Antibody Fv design against a fungal ribosomal protein/NADH dehydrogenase domain-containing protein

The target was a ribosomal protein/NADH dehydrogenase domain-containing protein from Fungi incertae sedis, or possibly one domain of it.

Target sequence: MTIGRFTQQLKELRIHCSQTAAGSKGTRDFVLNQFAQIKSANPTIPILVREAQNVEARVFGRYANGVERKIVLESLDESSVAEKIRQIVETAPSRAQV

Starting Fv, with VH and VL each numbered sequentially: VH: EVQLVQSGPELKKPGASVKVSCKASGYTYTSLSINWVRQAPGQGLEWMGWIGDGPGDSTYADDFKGRFVFSLDTSVSTAYLQISSLKAEDTAVYYCERFSNHGNWGQGTLVTVSS VL: DIQVTQSPSSLSASVGDRVTITCITSTDIKNYLNWYQQKPGKVPKLLISGAKKLQPGVPSRFSGSGSGTDFTLTISSLQPEDVATYYCLQDFVSPRTFGQGTKVEIK

Backbone model:
Amino acid sequence: MTIGRFTQQLKELRIHCSQTAAGSKGTRDFVLNQFAQIKSANPTIPILVREAQNVEARVFGRYANGVERKIVLESLDESSVAEKIRQIVETAPSRAQV
Amino acid sequence: EVQLVQSGPELKKPGASVKVSCKASGYTYTSLSINWVRQAPGQGLEWMGWIGDGPGDSTYADDFKGRFVFSLDTSVSTAYLQISSLKAEDTAVYYCERFSNHGNWGQGTLVTVSS
Amino acid sequence: DIQVTQSPSSLSASVGDRVTITCITSTDIKNYLNWYQQKPGKVPKLLISGAKKLQPGVPSRFSGSGSGTDFTLTISSLQPEDVATYYCLQDFVSPRTFGQGTKVEIK
């Protein structure tokens, strides 16, 4: 199962992880295996992947009305990362749904 | 590995309420996110919506906005479906399914609403 | 909402026959279509994801094809244990939408 079309309220998705750390392996695997299909399904929404040394794996969603959400992905396996990312892209905070 | 075990069948009268439970077992530190699916007798599958343990509201399909309420109790790894003001047309089997693993279904809970 | 029209609603075929079931969607869903099998009295079982990807443990006589709006599930040689109702599901846009189902019986 893969992630399809994002909620209309989502304006930007940002994924941060470590280049090499064990706690980012699930996030790196998610990006490796699923990013291209997700971008193809959502061609107009920016999806930014940032890899750096010594950073916690995490994902940010920016929504309408300037609302942001953050979910920690550190030490999650690929399937759990996918589940969290699906949550952030298929829902919006109540405030963003005006 | 992960099992979804639902509460037993319910017999209710019109106007009553029911709360179906769906307990996830076999793994204590995964995310708990649940789809709910309805199947009326002799009818097809109908996606009701989903709820997750992260930030954000539950998502409901249009036909299920109102009397149908999803909730989670993460301390016991259990999802709930509550249906208020029960109608005869609410008679169905209600399934829970793991959000990210579409092959992992609960056994179903029959809710019967009759006079 | 994306409409998913499944056909036929039922069919009866002999063991060994080739069976095809079709799902048509109201809009382009790329390859985000799943196929499920539900045997009488049982919970649904995922057979195929992403239109074409056979799930582990599913017999190779099952195959999926199509993309965009037109999708087909094929059983190359129908077996007695394949008696079930089959559903497609579009998983591209929320809300997710099931087809109405196809009941397959043995003559």

All structures and outcomes below were computed with a structural model and, though plausible, have not been verified by measurement.

1. VH W50S made a much poorer predicted binder than the starting design, which remained the template (the best design so far). VH Trp50, in CDR-H2, had rested against Gln87, Glu90 and Thr91 of the target. Serine offers little of that broad surface, which may explain why the mutant could not be placed reliably.

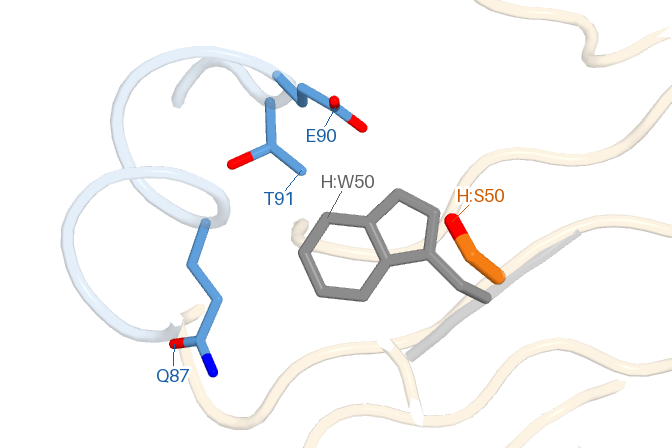
VH W50S overlaid on the template's pose, with the old side chain gray, the new one orange, and target Gln87, Glu90 and Thr91 blue. The close-ups each come from a single predicted structure, whose polar contacts are dashed; only those that persist from model to model count as bonds in the text.

2. With VH H102Y, the modelled interface deteriorated sharply. VH His102, in CDR-H3, had only grazed target Arg86, yet the mutant had no dependable binding mode. The larger ring may have lacked room, but so faint a contact did not explain the size of the loss.

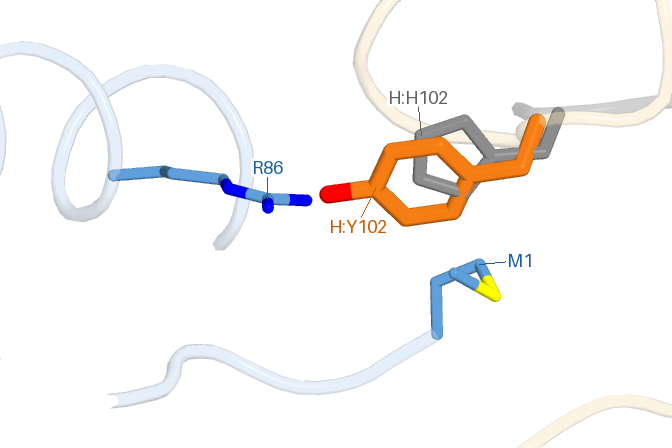
VH H102Y overlaid on the template's pose, near target Met1 and Arg86.

3. VL N34Q was predicted to impair binding. VL Asn34, in CDR-L1, had made no lasting contact with the target, but lengthening its side chain by one methylene left the arrangement of the complex uncertain. The contacts offered no explanation, and the effect may have been indirect.

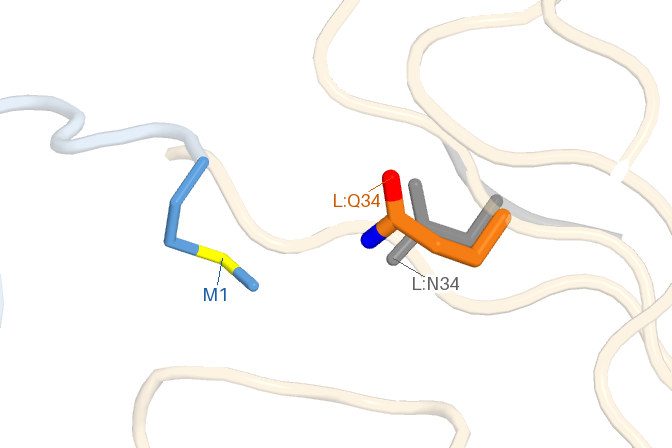
VL N34Q, shown with target Met1.

4. VH G54E was predicted to improve binding greatly and became the template. VH Gly54, in CDR-H2, had offered only a backbone hydrogen bond to target Gln87. Glutamate kept that bond, packed against target Ile71 and formed a salt bridge with target Lys84. It probably suited the site because its methylenes could cover a hydrophobic strand residue while its carboxylate reached a positive charge on the neighboring helix. VH Asp57 also gained contact with target Thr91.

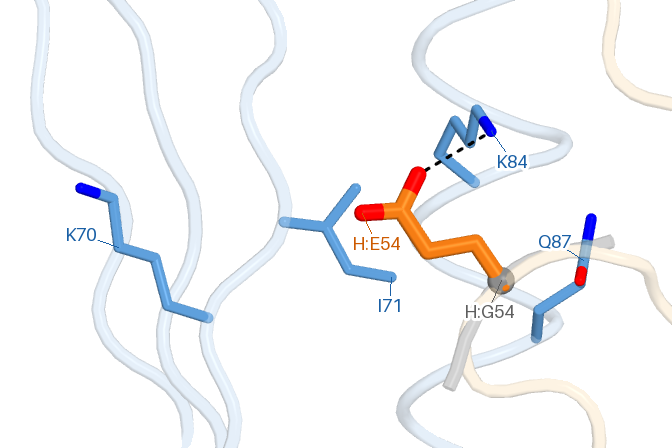
VH G54E among target Lys70, Ile71, Lys84 and Gln87.

5. The VH S100Y mutant was far inferior by the score. VH Ser100, in CDR-H3, had lightly brushed target Met1 and Glu83, whereas the tyrosine mutant found no convincing position on the target. A bulky aromatic ring was probably more than this part of the loop could accommodate.

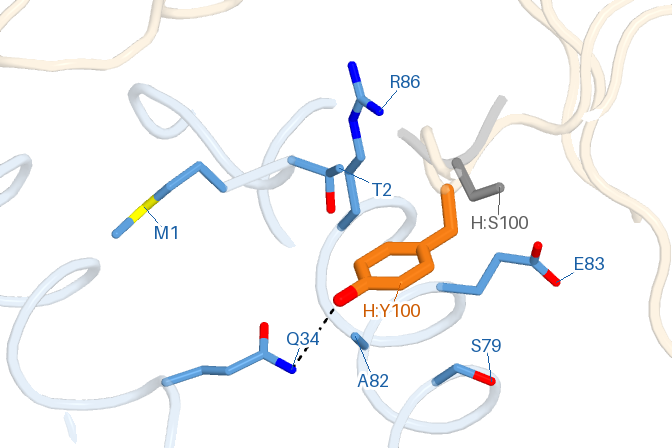
VH S100Y with nearby target residues, including Met1, Thr2, Glu83 and Arg86.

6. VH D57A gave a better predicted binder and was carried forward with VH G54E. In CDR-H2, the aspartate had formed a salt bridge with target Arg69 and touched target Thr91, while alanine lay against target Gln87 instead. VH Thr30 gained a hydrogen bond to target Ser80, VH Glu54 gained packing with target Gln87, and VH His102 met target Met1, although VH Pro55 drew away from target Arg69. The smaller residue may have allowed a fit worth more than the lost ion pair.

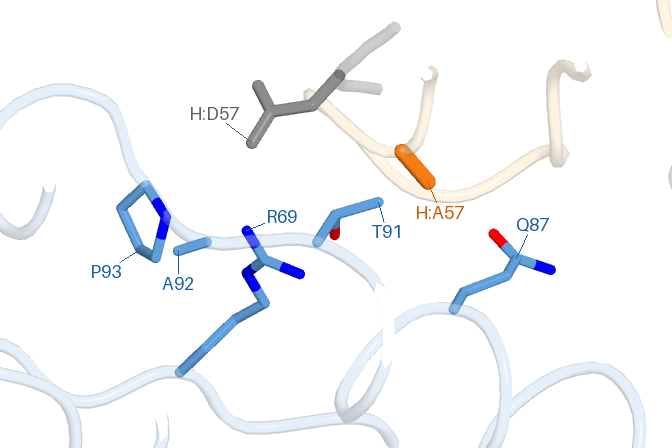
VH D57A beside target Arg69, Gln87, Thr91, Ala92 and Pro93.

7. Combining VH E54G, VH G103H and VL V93G made the modelled interface deteriorate. Back as glycine, VH position 54 lost its packing and its salt bridge to target Lys84, keeping only the backbone bond to target Gln87. VH His103 gained packing and a hydrogen bond with target Met1, while VL Gly93 gave up most of the contact with target Arg5. VH Asp53 also lost its backbone bond to target Gln87, and VH His102 its contact with target Met1. Given mutant 4, removing the glutamate was the likeliest cause, though it was not isolated here.

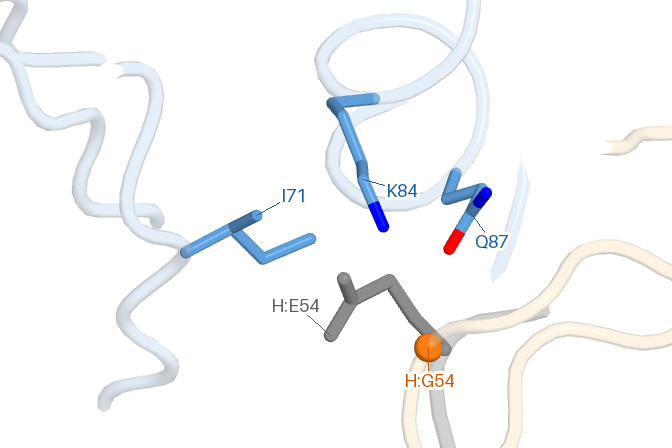
VH E54G, shown with target Ile71, Lys84 and Gln87.

8. VH P55V, F99V and S100D together left predicted binding essentially unchanged and were not kept. VH Val55 skimmed target Arg69 as proline had. In CDR-H3, VH Val99 held on to target Arg86 but lost target Met1. VH Asp100 still lay against target Glu83, but traded a hydrogen bond to it for a salt bridge with target Arg86. The gains and losses may have cancelled.

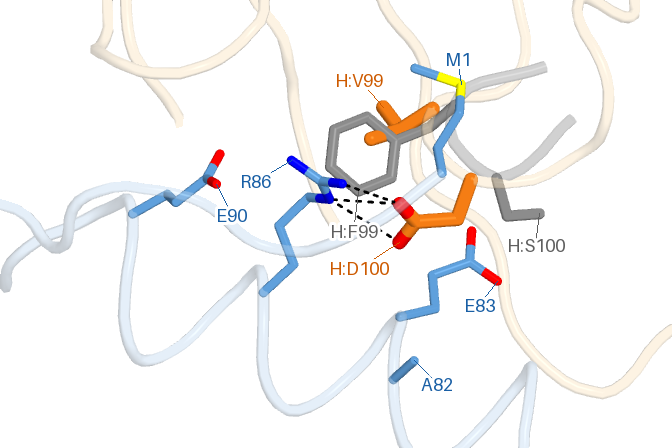
VH S100D and F99V near target Met1, Ala82, Glu83, Arg86 and Glu90.

9. VH G52T produced a poorer predicted binder. Glycine at this CDR-H2 position had scarcely reached target Gln87, whereas threonine packed against target Gln87 and Thr91 and hydrogen-bonded to the latter. VH Thr30, Ser31 and Pro55 also made new contacts. However, VH Asp53 lost its salt bridge to target Lys84, VH Trp50 its packing with target Gln87, and VH Thr30 its bond to target Ser80. The added side chain seemed to displace better interactions than it supplied.

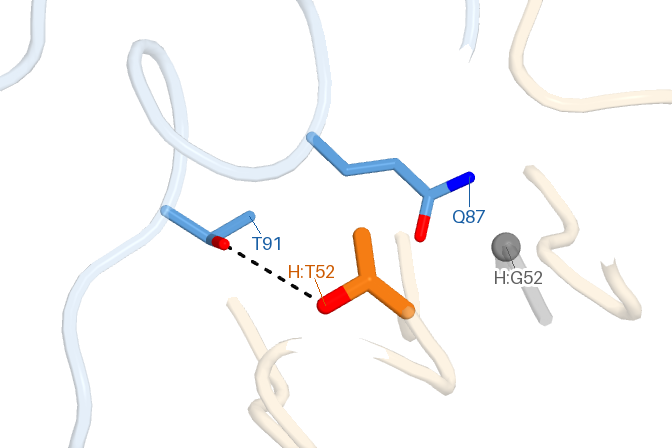
VH G52T beside target Gln87 and Thr91.

10. The mutant carrying VH L32E, VH S58N and VL R96Y was markedly inferior by the score. VH Leu32 and Ser58 had made marginal contact with target Glu83 and Thr91, respectively. VL Arg96, in CDR-L3, had paired with target Glu90 despite lying near the like charge of target Arg86. None of the replacements engaged the target consistently, and the Fv shifted, separating VH Arg98 from target Glu83 and VH His102 from target Met1. Losing both salt bridges probably mattered, but no single mutation could be blamed.

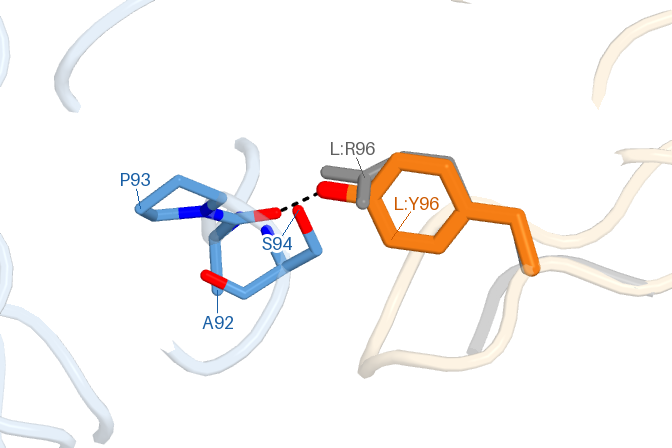
VL R96Y, with the template overlaid on the mutant's pose, near target Ala92, Pro93 and Ser94.

11. VH P55Y was about level with the template by the score and was not adopted. Proline had only just reached target Arg69 from CDR-H2. Tyrosine lay along the target strand at Arg69, Lys70 and Ile71 and hydrogen-bonded to the backbone of that lysine, while VH His102 lost contact with target Met1. The wider footprint brought no net predicted benefit.

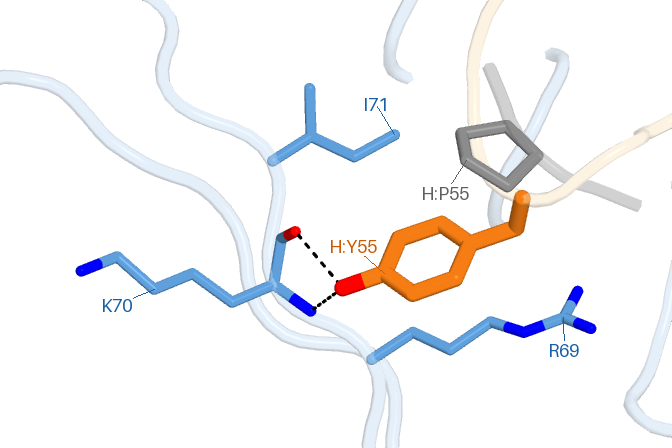
VH P55Y alongside target Arg69, Lys70 and Ile71.

12. Together, VH S33T, D53E and R98L were predicted to impair binding. In CDR-H1, VH Thr33 made a hydrogen bond to target Gln87, which serine had hardly touched. VH Glu53 preserved the salt bridge to target Lys84 and the backbone bond to target Gln87, but lost the aspartate's further bond to that glutamine. In CDR-H3, VH Leu98 could not replace the arginine's salt bridge to target Glu83. Either polar loss could have contributed.

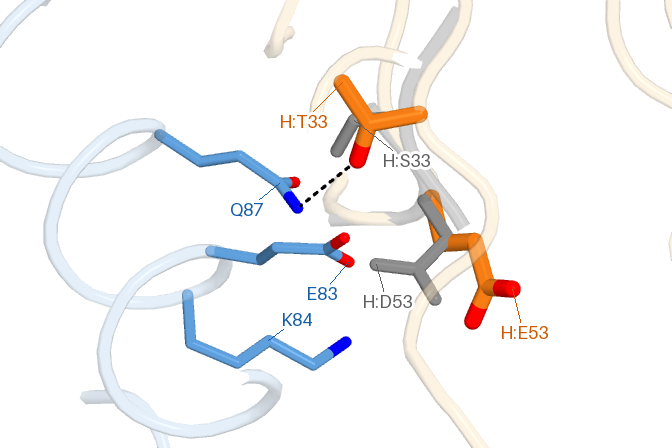
VH D53E and S33T with target Glu83, Lys84 and Gln87.

13. The modelled interface deteriorated severely with VL F92E. VL Phe92, in CDR-L3, had covered target Gly4, Arg5 and Ala41 and shared a main-chain hydrogen bond with that arginine. Although glutamate could in principle pair with the nearby positive charge, no reliable complex emerged. This patch appeared to need a broad nonpolar face more than a complementary charge.

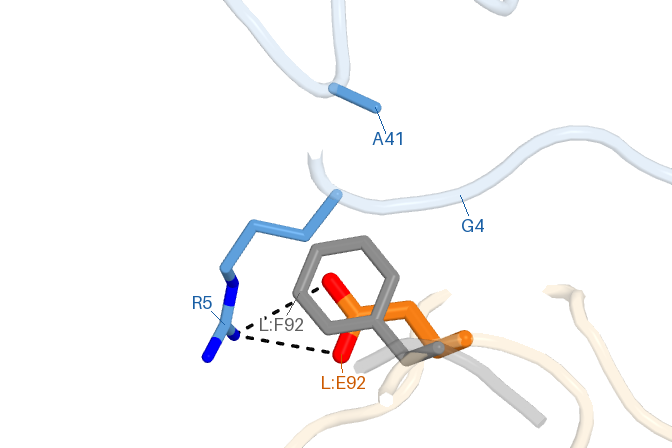
VL F92E near target Gly4, Arg5 and Ala41.

14. VH A57Q, VH R98H and VL F92Q yielded a far poorer predicted binder. The mutant's placement was too uncertain to assign contacts. In the template, VH Ala57 had touched target Gln87, VH Arg98 had paired with target Glu83, and VL Phe92 had covered the patch around target Arg5. The result was consistent with mutants 12 and 13 in suggesting that the binder's arginine and phenylalanine mattered, but their effects could not be separated.

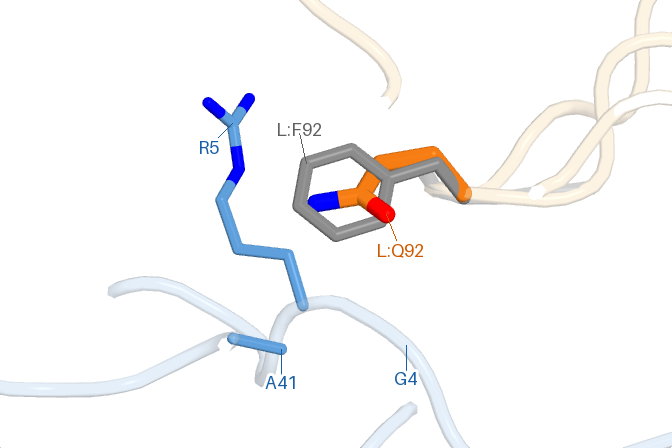
VL F92Q overlaid on the template's pose, with target Gly4, Arg5 and Ala41.

15. VH D53G was predicted to impair binding severely. Glycine retained the backbone bond to target Gln87 but lost the aspartate's other hydrogen bond to it and the salt bridge to target Lys84. VH Glu54 stopped packing against that lysine, VH Thr30 lost its bond to target Ser80, and VH Ala57 moved from target Gln87 to Thr91. A new bond from VH Ser31 to target Lys84 did not compensate. The short carboxylate probably both anchored CDR-H2 and positioned its neighbors.

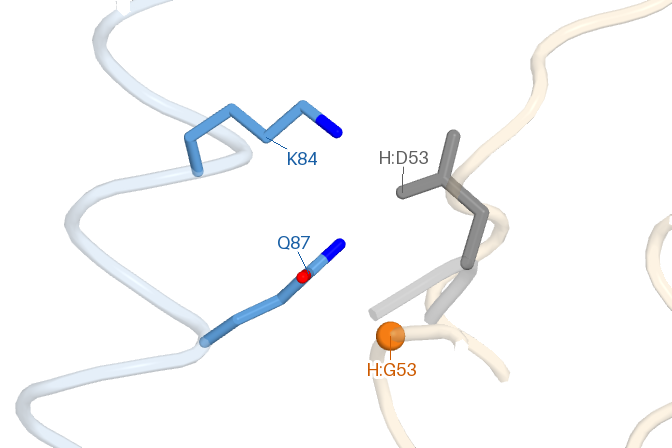
VH D53G beside target Lys84 and Gln87.

16. By the score, VH G52H was greatly inferior to the template. Histidine pressed against target Gln87, which glycine had only brushed, but VH Trp50 lost its packing with target Gln87 and Thr91, and VH Asp53 its backbone bond to target Gln87. As with threonine in mutant 9, a side chain here seemed to gain contact at its neighbors' expense, and the larger residue cost more.

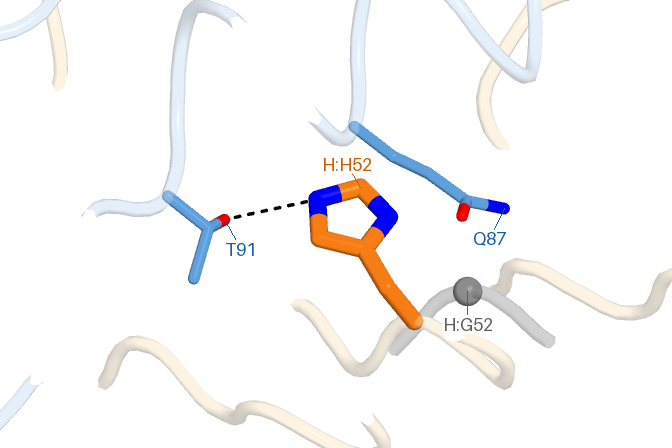
VH G52H, shown with target Gln87 and Thr91.

17. With VH P55Y, VL K30L and VL V93G, the modelled interface improved, and all three entered the template. VH Tyr55 again lay along target Arg69, Lys70 and Ile71 and bonded to the strand's backbone. In CDR-L1, VL Leu30 kept the lysine's contact with target Ala41, while VL Gly93 largely released target Arg5. VH Asn35 gained a hydrogen bond to target Arg86, framework VH Trp47 reached target Met1, and VH Ala57 met target Thr91, although VH Ser100 lost its bond to target Glu83. Since VH P55Y alone had been neutral, the gain presumably required at least one VL mutation. Leucine may have suited the nonpolar alanine, or glycine may have let CDR-L3 adjust, but neither was tested singly.

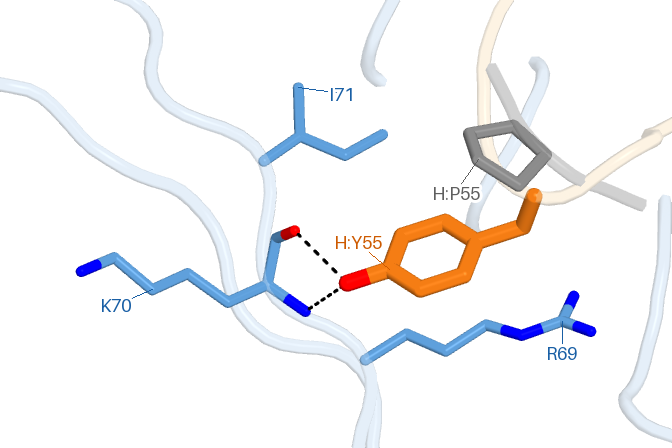
VH P55Y with target Arg69, Lys70 and Ile71.

18. VH T30S made no appreciable difference to predicted binding, and the template stood. Threonine at this CDR-H1 position had rested against target Leu76, whereas serine, lacking the methyl group, hydrogen-bonded to target Ser80. The two small interactions appeared to be of similar value.

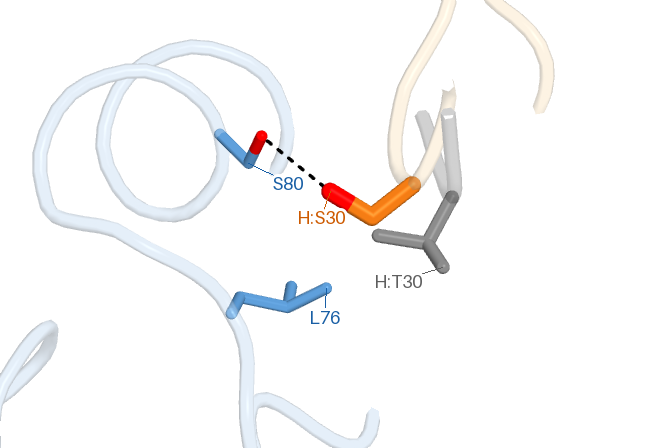
VH T30S near target Leu76 and Ser80.

The best design was mutant 17, which carried VH G54E, P55Y and D57A with VL K30L and V93G. It was a far better predicted binder than the starting Fv, and its interface was modelled with confidence.

Final sequence: VH: EVQLVQSGPELKKPGASVKVSCKASGYTYTSLSINWVRQAPGQGLEWMGWIGDEYGASTYADDFKGRFVFSLDTSVSTAYLQISSLKAEDTAVYYCERFSNHGNWGQGTLVTVSS VL: DIQVTQSPSSLSASVGDRVTITCITSTDILNYLNWYQQKPGKVPKLLISGAKKLQPGVPSRFSGSGSGTDFTLTISSLQPEDVATYYCLQDFGSPRTFGQGTKVEIK

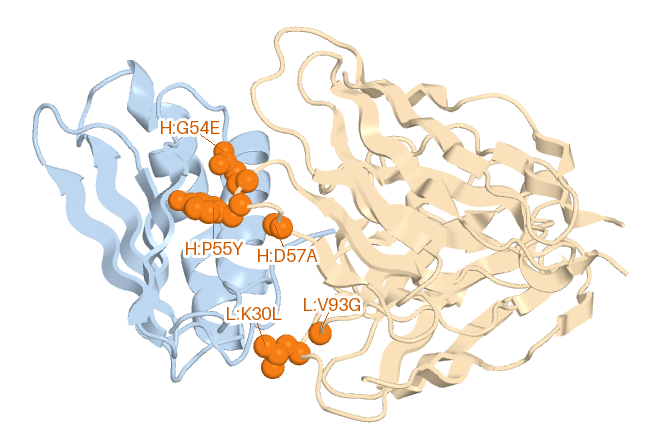
The whole final complex, with the target pale blue, the Fv pale orange, and side chains that differ from the start as orange spheres.

The predictions favored a binder centered on the target helix bearing Glu83, Lys84, Arg86, Gln87 and Glu90. Single mutations gave the clearest support to a large aromatic at VH Trp50, acidic side chains at VH Asp53 and Glu54 facing target Lys84, glycine at VH position 52, and alanine over aspartate at VH position 57. Positive charges at VH Arg98 and VL Arg96 complemented target Glu83 and Glu90, although these were changed only in combination with other residues.

At the target's N terminus and around its Gln37 and Ala41, the predictions favored aromatic packing, most clearly at VL Phe92. VL Tyr32 and VH Phe99 also covered much of this region in the final model, though the former was never varied and the latter had accepted valine in an earlier combination. VH Tyr55, VL Leu30 and VL Gly93 were supported only as a set.

The predictions argued against bulky replacements at VH positions 52, 100 and 102, lengthening VL Asn34, placing a polar residue at VL position 92, and stripping the side chain from VH Trp50 or Asp53. Added contacts were not enough in themselves, least of all when they displaced those two CDR-H2 anchors.